Nanobody variants against HypC

The target is the hydrogenase isoenzymes formation protein HypC, from Eubacteriales: MCLAVPAKIKSIDGNMAYADMFGIEKIVDIELIQNPHRDDYILVHAGFAIEKINMEYYDYLQQIFEQETYEEADTDEK

The starting nanobody, numbered sequentially along its chain: QVQLVESGGGLVQAGGTLKLSCAASGSVSISDIAAWYRQAPGKQRELVASITSVGSTKYADSVKGRFTISKDNAENTLYLRMNSLKPEDTAVYYCKAFQFYFDSVDKYWGQGTQVTVSS

Predicted structure:
Amino acid sequence: MCLAVPAKIKSIDGNMAYADMFGIEKIVDIELIQNPHRDDYILVHAGFAIEKINMEYYDYLQQIFEQETYEEADTDEK
Amino acid sequence: QVQLVESGGGLVQAGGTLKLSCAASGSVSISDIAAWYRQAPGKQRELVASITSVGSTKYADSVKGRFTISKDNAENTLYLRMNSLKPEDTAVYYCKAFQFYFDSVDKYWGQGTQVTVSS
Repeated sequence: MCLAVPAKIKSIDGNMAYADMFGIEKIVDIELIQNPHRDDYILVHAGFAIEKINMEYYDYLQQIFEQETYEEADTDEK
Repeated sequence: QVQLVESGGGLVQAGGTLKLSCAASGSVSISDIAAWYRQAPGKQRELVASITSVGSTKYADSVKGRFTISKDNAENTLYLRMNSLKPEDTAVYYCKAFQFYFDSVDKYWGQGTQVTVSS
């Protein structure tokens, strides 16, 4: 099973970036990303960016992950 | 102990072609993500090309259209074919393997092979 998680780059410092993952900021190694920029969308595995993706695919993955979260969470028990 | 060994470097005239190999051995595998880097004298090491487990490739702008990364999983070997070589391609070329696990990434470097392109 693929464990890659979609993220958005918020800031870059060398080969490291702060990236947003479902509202949480994480430090990610971006050394494999060519020409990385703020607001780029990436796939992350174990703190490591493996691929740059476009916004359409990022939005799609975000919707899938959010849908799975809602279906697994019992919101009636708040 | 070195488990990634580059070969195929040497002296070549501008416009020439060279093919680099990186043989992995022991527990080190190039089947996940593998990449070629280079470092010219007085410059920072730069990523040249990478290839994923499914064969997807990426290249630095400076080498697109001239270099081709490939791999042979059965032989556990990474390749870089370099066409239309220029003097600015002169550098030590390193291979790097990334081995992905559920919650970690192990990284391995080769020792490098010299490529010199004469004008």

Every structure and every effect on binding here is inferred by computation, not observed in an experiment.

1. We begin with two swaps in the binder, Y59F in CDR2 and F102Y in CDR3. Y59 grazes the target's Q34, and F102 rests against the target's L3. The mutant is predicted to leave binding about the same. Both contacts persist, suggesting that a hydroxyl matters little on either ring. The starting design remains the running best.

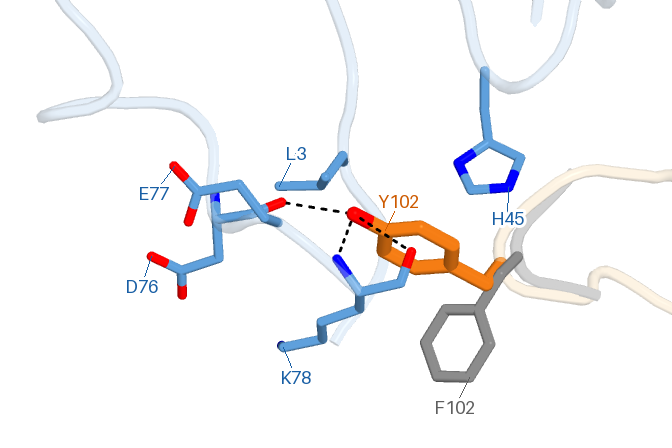
F102Y near the target's L3 and H45, with the old side chain gray, the new one orange and target residues blue. Dashes in these pictures mark polar contacts in a single prediction; the discussion ignores those that don't recur across predictions.

2. Now take Y59Q with F98A. Y59 only brushes the target's Q34, while F98, in CDR3, lies against the target's E31, L32 and F48. This pair is predicted to weaken binding greatly, and no reliable bound arrangement emerges. Alanine probably leaves a hollow where the ring covered hydrophobic surface, though Y59Q may contribute.

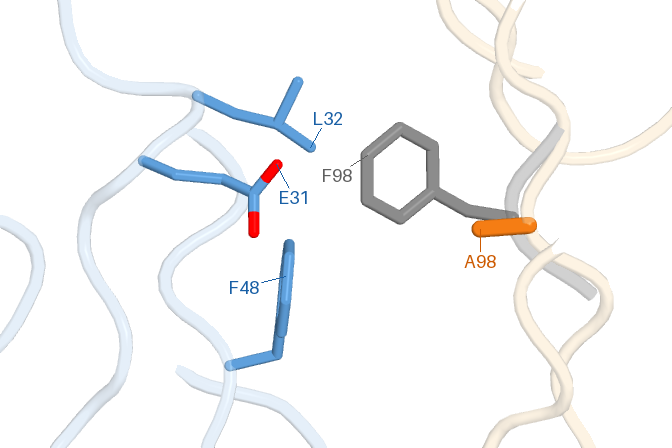
F98A, overlaid on the running best's pose, with the target's E31, L32 and F48.

3. This mutant combines A35R and Y101L. A35, in CDR1, just reaches the target's L32, and Y101, in CDR3, makes a backbone hydrogen bond to the target's H45. The swaps are predicted to weaken binding severely, leaving the docking uncertain. Leucine could in principle keep a backbone bond, so suspicion falls on a long, charged arginine beside a hydrophobic residue.

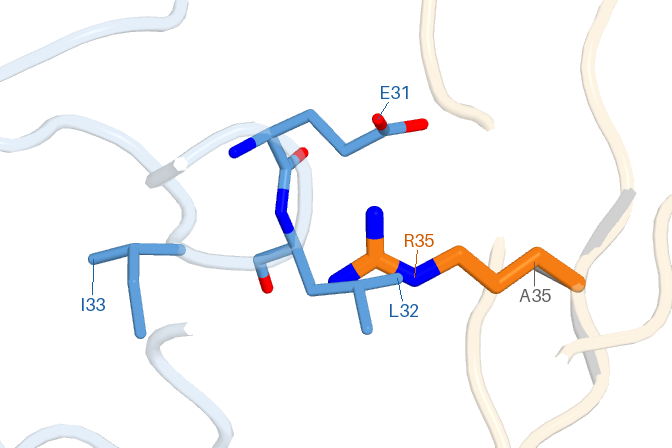
A35R, overlaid on the running best's pose, with the target's E31, L32 and I33.

4. Next come S50V in CDR2 and D103F and S104Y in CDR3. S50 skims the target's L32, and the other two skim the target's A46. Together they are predicted to weaken binding sharply, with no dependable model of the complex. Such light contacts do not explain the loss, and we cannot single out a swap.

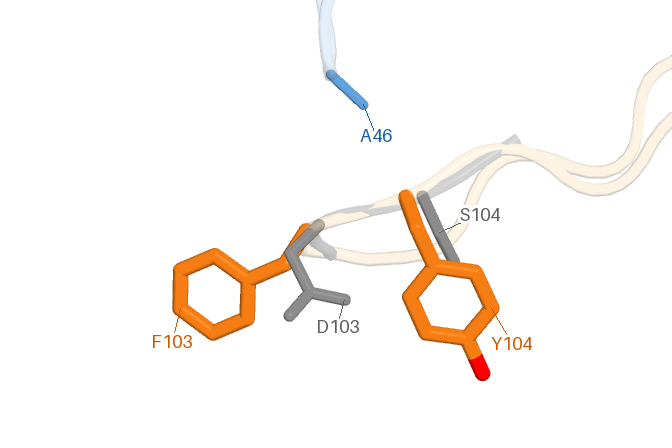
D103F and S104Y beside the target's A46.

5. We turn to the CDR3 neighbors F100S and Y101Q. F100 nestles against the target's H45, F48 and I50, and Y101 has its backbone bond to H45. Here the mutant is predicted to weaken binding greatly, and its placement is unresolved. A small, polar serine plausibly leaves that largely hydrophobic patch uncovered, although both rings disappear at once.

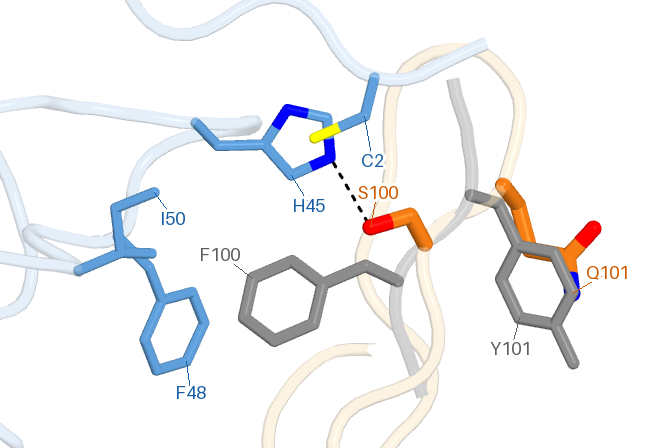
F100S and Y101Q with the target's H45, F48 and I50.

6. Consider A35F, Y59I and Y101F. A35 and Y59 lightly touch the target's L32 and Q34, respectively, and Y101 bonds to the target's H45. The combination is predicted to weaken binding by a wide margin, yielding no trustworthy complex. Both arginine and phenylalanine at binder position 35 now accompany large losses, which hints at too little room there.

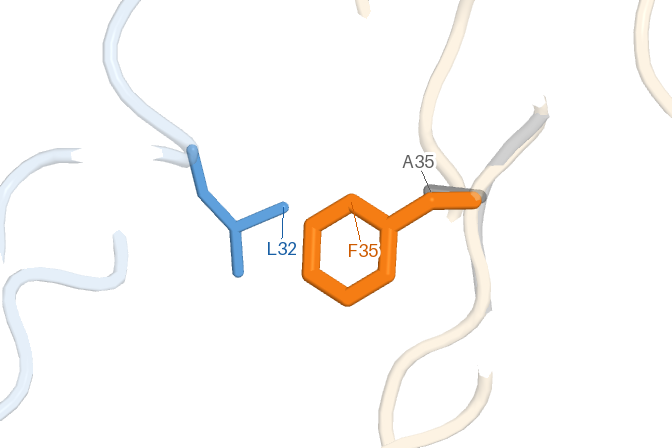
A35F, overlaid on the running best's pose, beside the target's L32.

7. Here we have T52L and K58S in CDR2, plus F102P. T52 makes no consistent contact, K58 grazes the target's Q34 and E51, and F102 leans on the target's L3. The mutant is predicted to strengthen binding and becomes the running best, with all three swaps. L52 now lies against the target's I50 and E51, S58 still brushes Q34, and P102 gives up L3 for a light touch on the target's H45 and A46. The leucine's added burial may help, as may proline stiffening the loop.

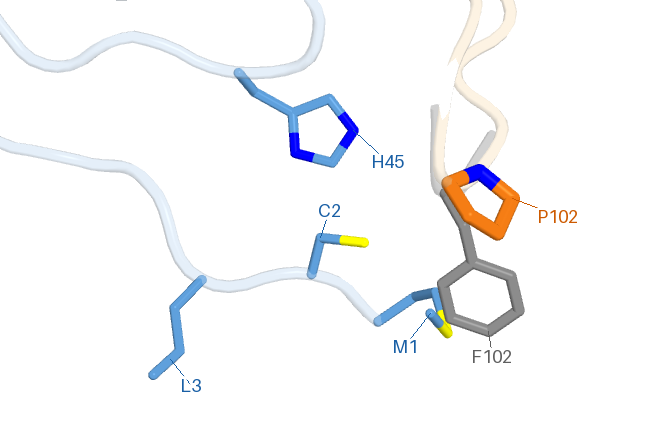
F102P with the target's M1, C2, L3 and H45.

8. Now CDR3 receives F100L and S104W. In the running best, F100 sits against the target's H45 and F48, and S104 just reaches the target's A46. These swaps are predicted to strengthen binding, so both are carried forward. L100 keeps H45 but leaves F48, W104 only brushes H45 and A46, and the binder's L52 loses the target's I50. The contacts do not account for the gain.

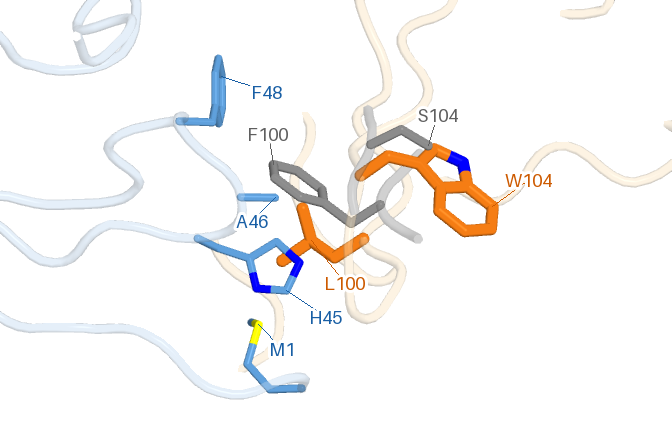
F100L and S104W with the target's H45, A46 and F48.

9. The next mutant carries S29T in CDR1 and S53A in CDR2. Neither serine touches the target consistently. Predicted binding is essentially unchanged, and the running best stands. The new residues also make no lasting contact, which probably explains why these modest swaps matter so little.

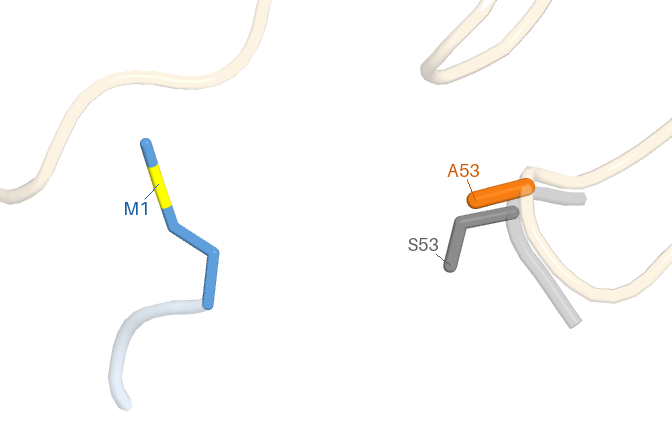
S53A with the target's M1.

10. We stay with loop residues for L100T, V105F and K107M, all in CDR3. L100 rests on the target's H45, and V105 skims the target's H45, A46 and F48. K107 lies along F48 and forms salt bridges with the target's D29 and E31. The trio is predicted to weaken binding drastically, with no credible docking. Methionine cannot pair with those acids, and threonine offers less hydrophobic surface than leucine; either could contribute, as could the bulk of F105.

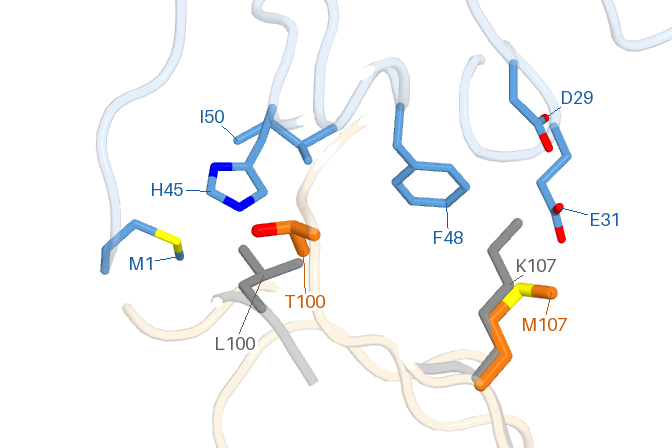
L100T and K107M, overlaid on the running best's pose, with the target's D29, E31, H45 and F48.

11. Now try Y59R with K96Y. Y59 grazes the target's Q34, and K96, at the base of CDR3, forms a salt bridge with the target's E31. This mutant is predicted to weaken binding greatly, and the bound orientation becomes uncertain. Losing the positive charge opposite E31 is a likely cause, though Y59R is not tested separately.

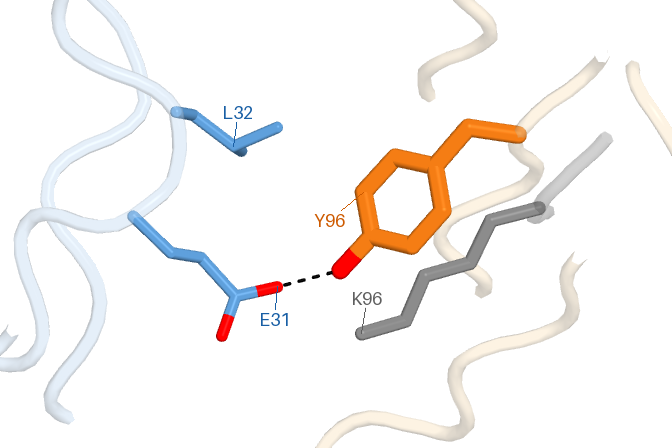
K96Y with the target's E31 and L32.

12. This time K96Q is paired with P102L. K96 has its salt bridge to the target's E31, and P102 brushes the target's C2 and H45. The pair is predicted to weaken binding substantially. Q96 still hydrogen-bonds to E31, and L102 skims the target's L3 and H45. But the binder's framework Y37 loses its hydrogen bond to E31, and its K107 loses the salt bridge to the target's D29. A neutral side chain seems unable to sustain this polar network, although removing proline may also unsettle the loop.

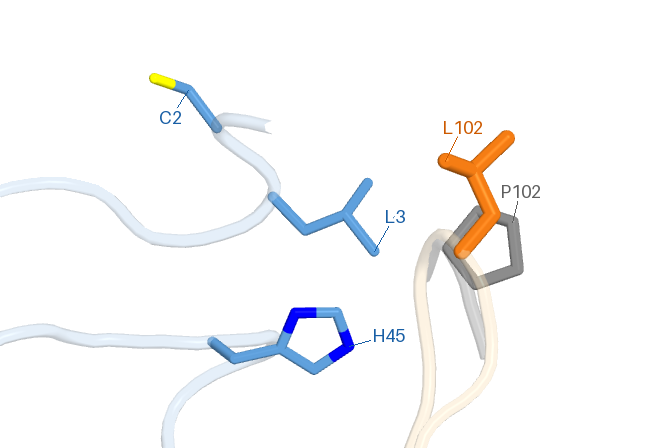
P102L with the target's C2, L3 and H45.

13. Next are D32L in CDR1, L52I and F98H. The binder's D32 has no regular partner, L52 lies against the target's E51, and F98 covers the target's E31, L32 and F48. Taken together, they are predicted to weaken binding severely, and no convincing complex forms in the model. Histidine keeps a ring but is smaller and more polar, so it may suit that patch poorly; the other swaps cloud the attribution.

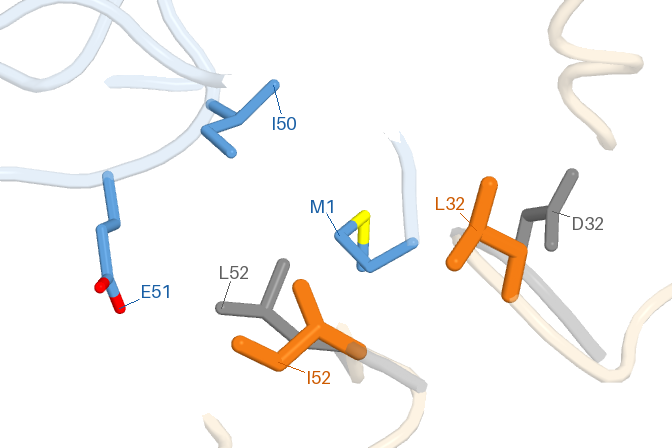
L52I and D32L, overlaid on the running best's pose, with the target's M1, I50 and E51.

14. In CDR2 we now have L52R and V54S. L52 rests against the target's E51, while V54 makes no persistent contact. The mutant is predicted to strengthen binding and takes over as the running best. R52 lies along the target's I50 and E51 and hydrogen-bonds to the backbone of I50. The binder's S56 gains a hydrogen bond to E51, while S54 stays out of contact. Arginine plausibly suits this strand because it combines a long nonpolar stem with a hydrogen-donating tip.

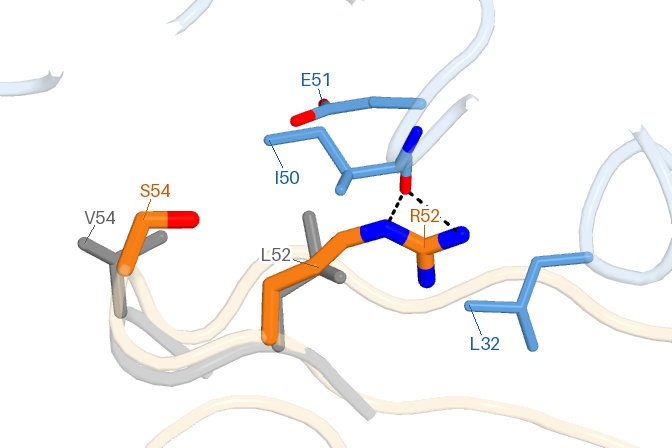
L52R and V54S with the target's L32, I50 and E51.

15. Take S58D with F98S. S58 lightly touches the target's L32 and Q34, and F98 sits against the target's E31, L32 and F48. These swaps are predicted to weaken binding greatly, leaving the nanobody without a reliable placement. Alanine, histidine and serine at binder position 98 all accompany large losses, suggesting a need for a large hydrophobic side chain, though none is tested alone.

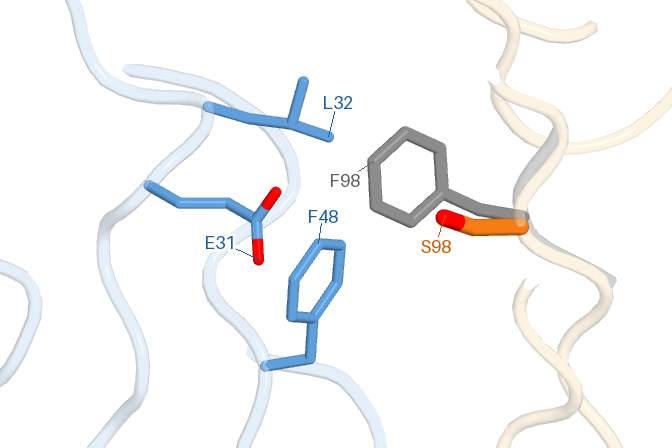
F98S, overlaid on the running best's pose, with the target's E31, L32 and F48.

16. Here the swaps are Y59D and Y101K. Y59 brushes the target's Q34, and Y101 makes its backbone bond to the target's H45. The mutant is predicted to leave binding roughly as it was, so neither swap is kept. Both contacts survive, the binder's P102 settles against the target's C2, and its S56 loses the bond to the target's E51. A backbone bond evidently can outlast a very different side chain.

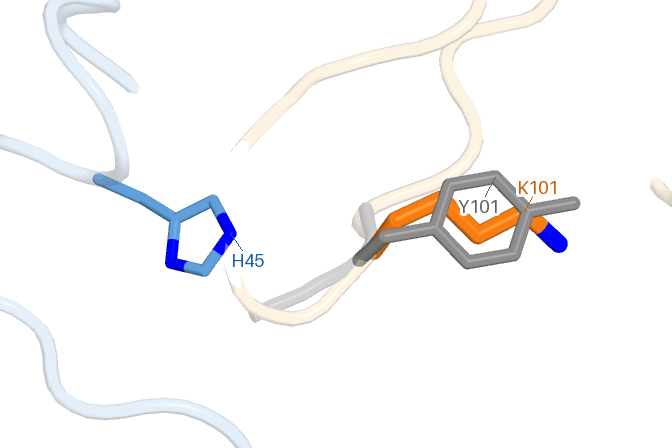
Y101K beside the target's H45.

The overall best is mutant 14, which differs from the start by T52R, V54S, K58S, F100L, F102P and S104W. Together these are predicted to strengthen binding greatly, with moderate confidence in the modelled interface.

Its sequence is: QVQLVESGGGLVQAGGTLKLSCAASGSVSISDIAAWYRQAPGKQRELVASIRSSGSTSYADSVKGRFTISKDNAENTLYLRMNSLKPEDTAVYYCKAFQLYPDWVDKYWGQGTQVTVSS

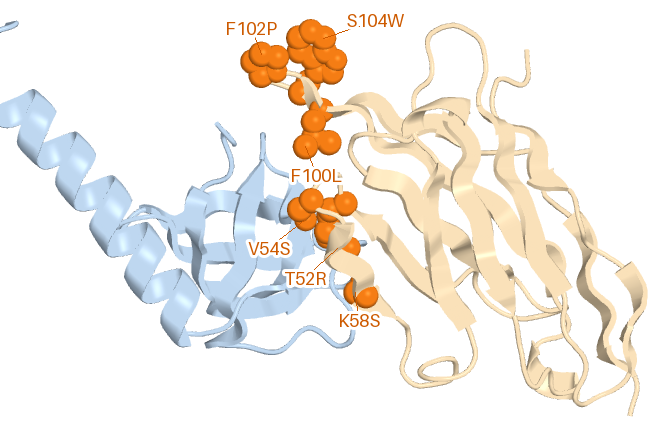
The final complex, with the target pale blue, the binder pale orange and the side chains that differ from the start as orange spheres.

So what does HypC want from a binder? The predictions favor a hydrophobic center, with the binder's F98 against the target's L32 and F48, supported by the binder's I33, L47 and V105. Beside it, they favor positive charge at binder positions 96 and 107, facing the target's E31 and D29, with the binder's Y37 also bonding to E31. The binder's D61 holds a hydrogen bond to the target's N35, though it is never varied.

Along the target's I50 and E51, the favored design has arginine at binder position 52 and a hydrogen bond from S56. At the target's H45, it has a hydrophobic side chain at binder position 100, where leucine suffices, and a backbone bond from position 101, where lysine also serves. Binder position 59 tolerates phenylalanine or aspartate.

The predictions argue against shrinking F98 or making it polar, neutralizing either lysine, placing small polar residues at binder position 100, or adding bulk at position 35. Since every mutant combines swaps, these single-position preferences remain inferences.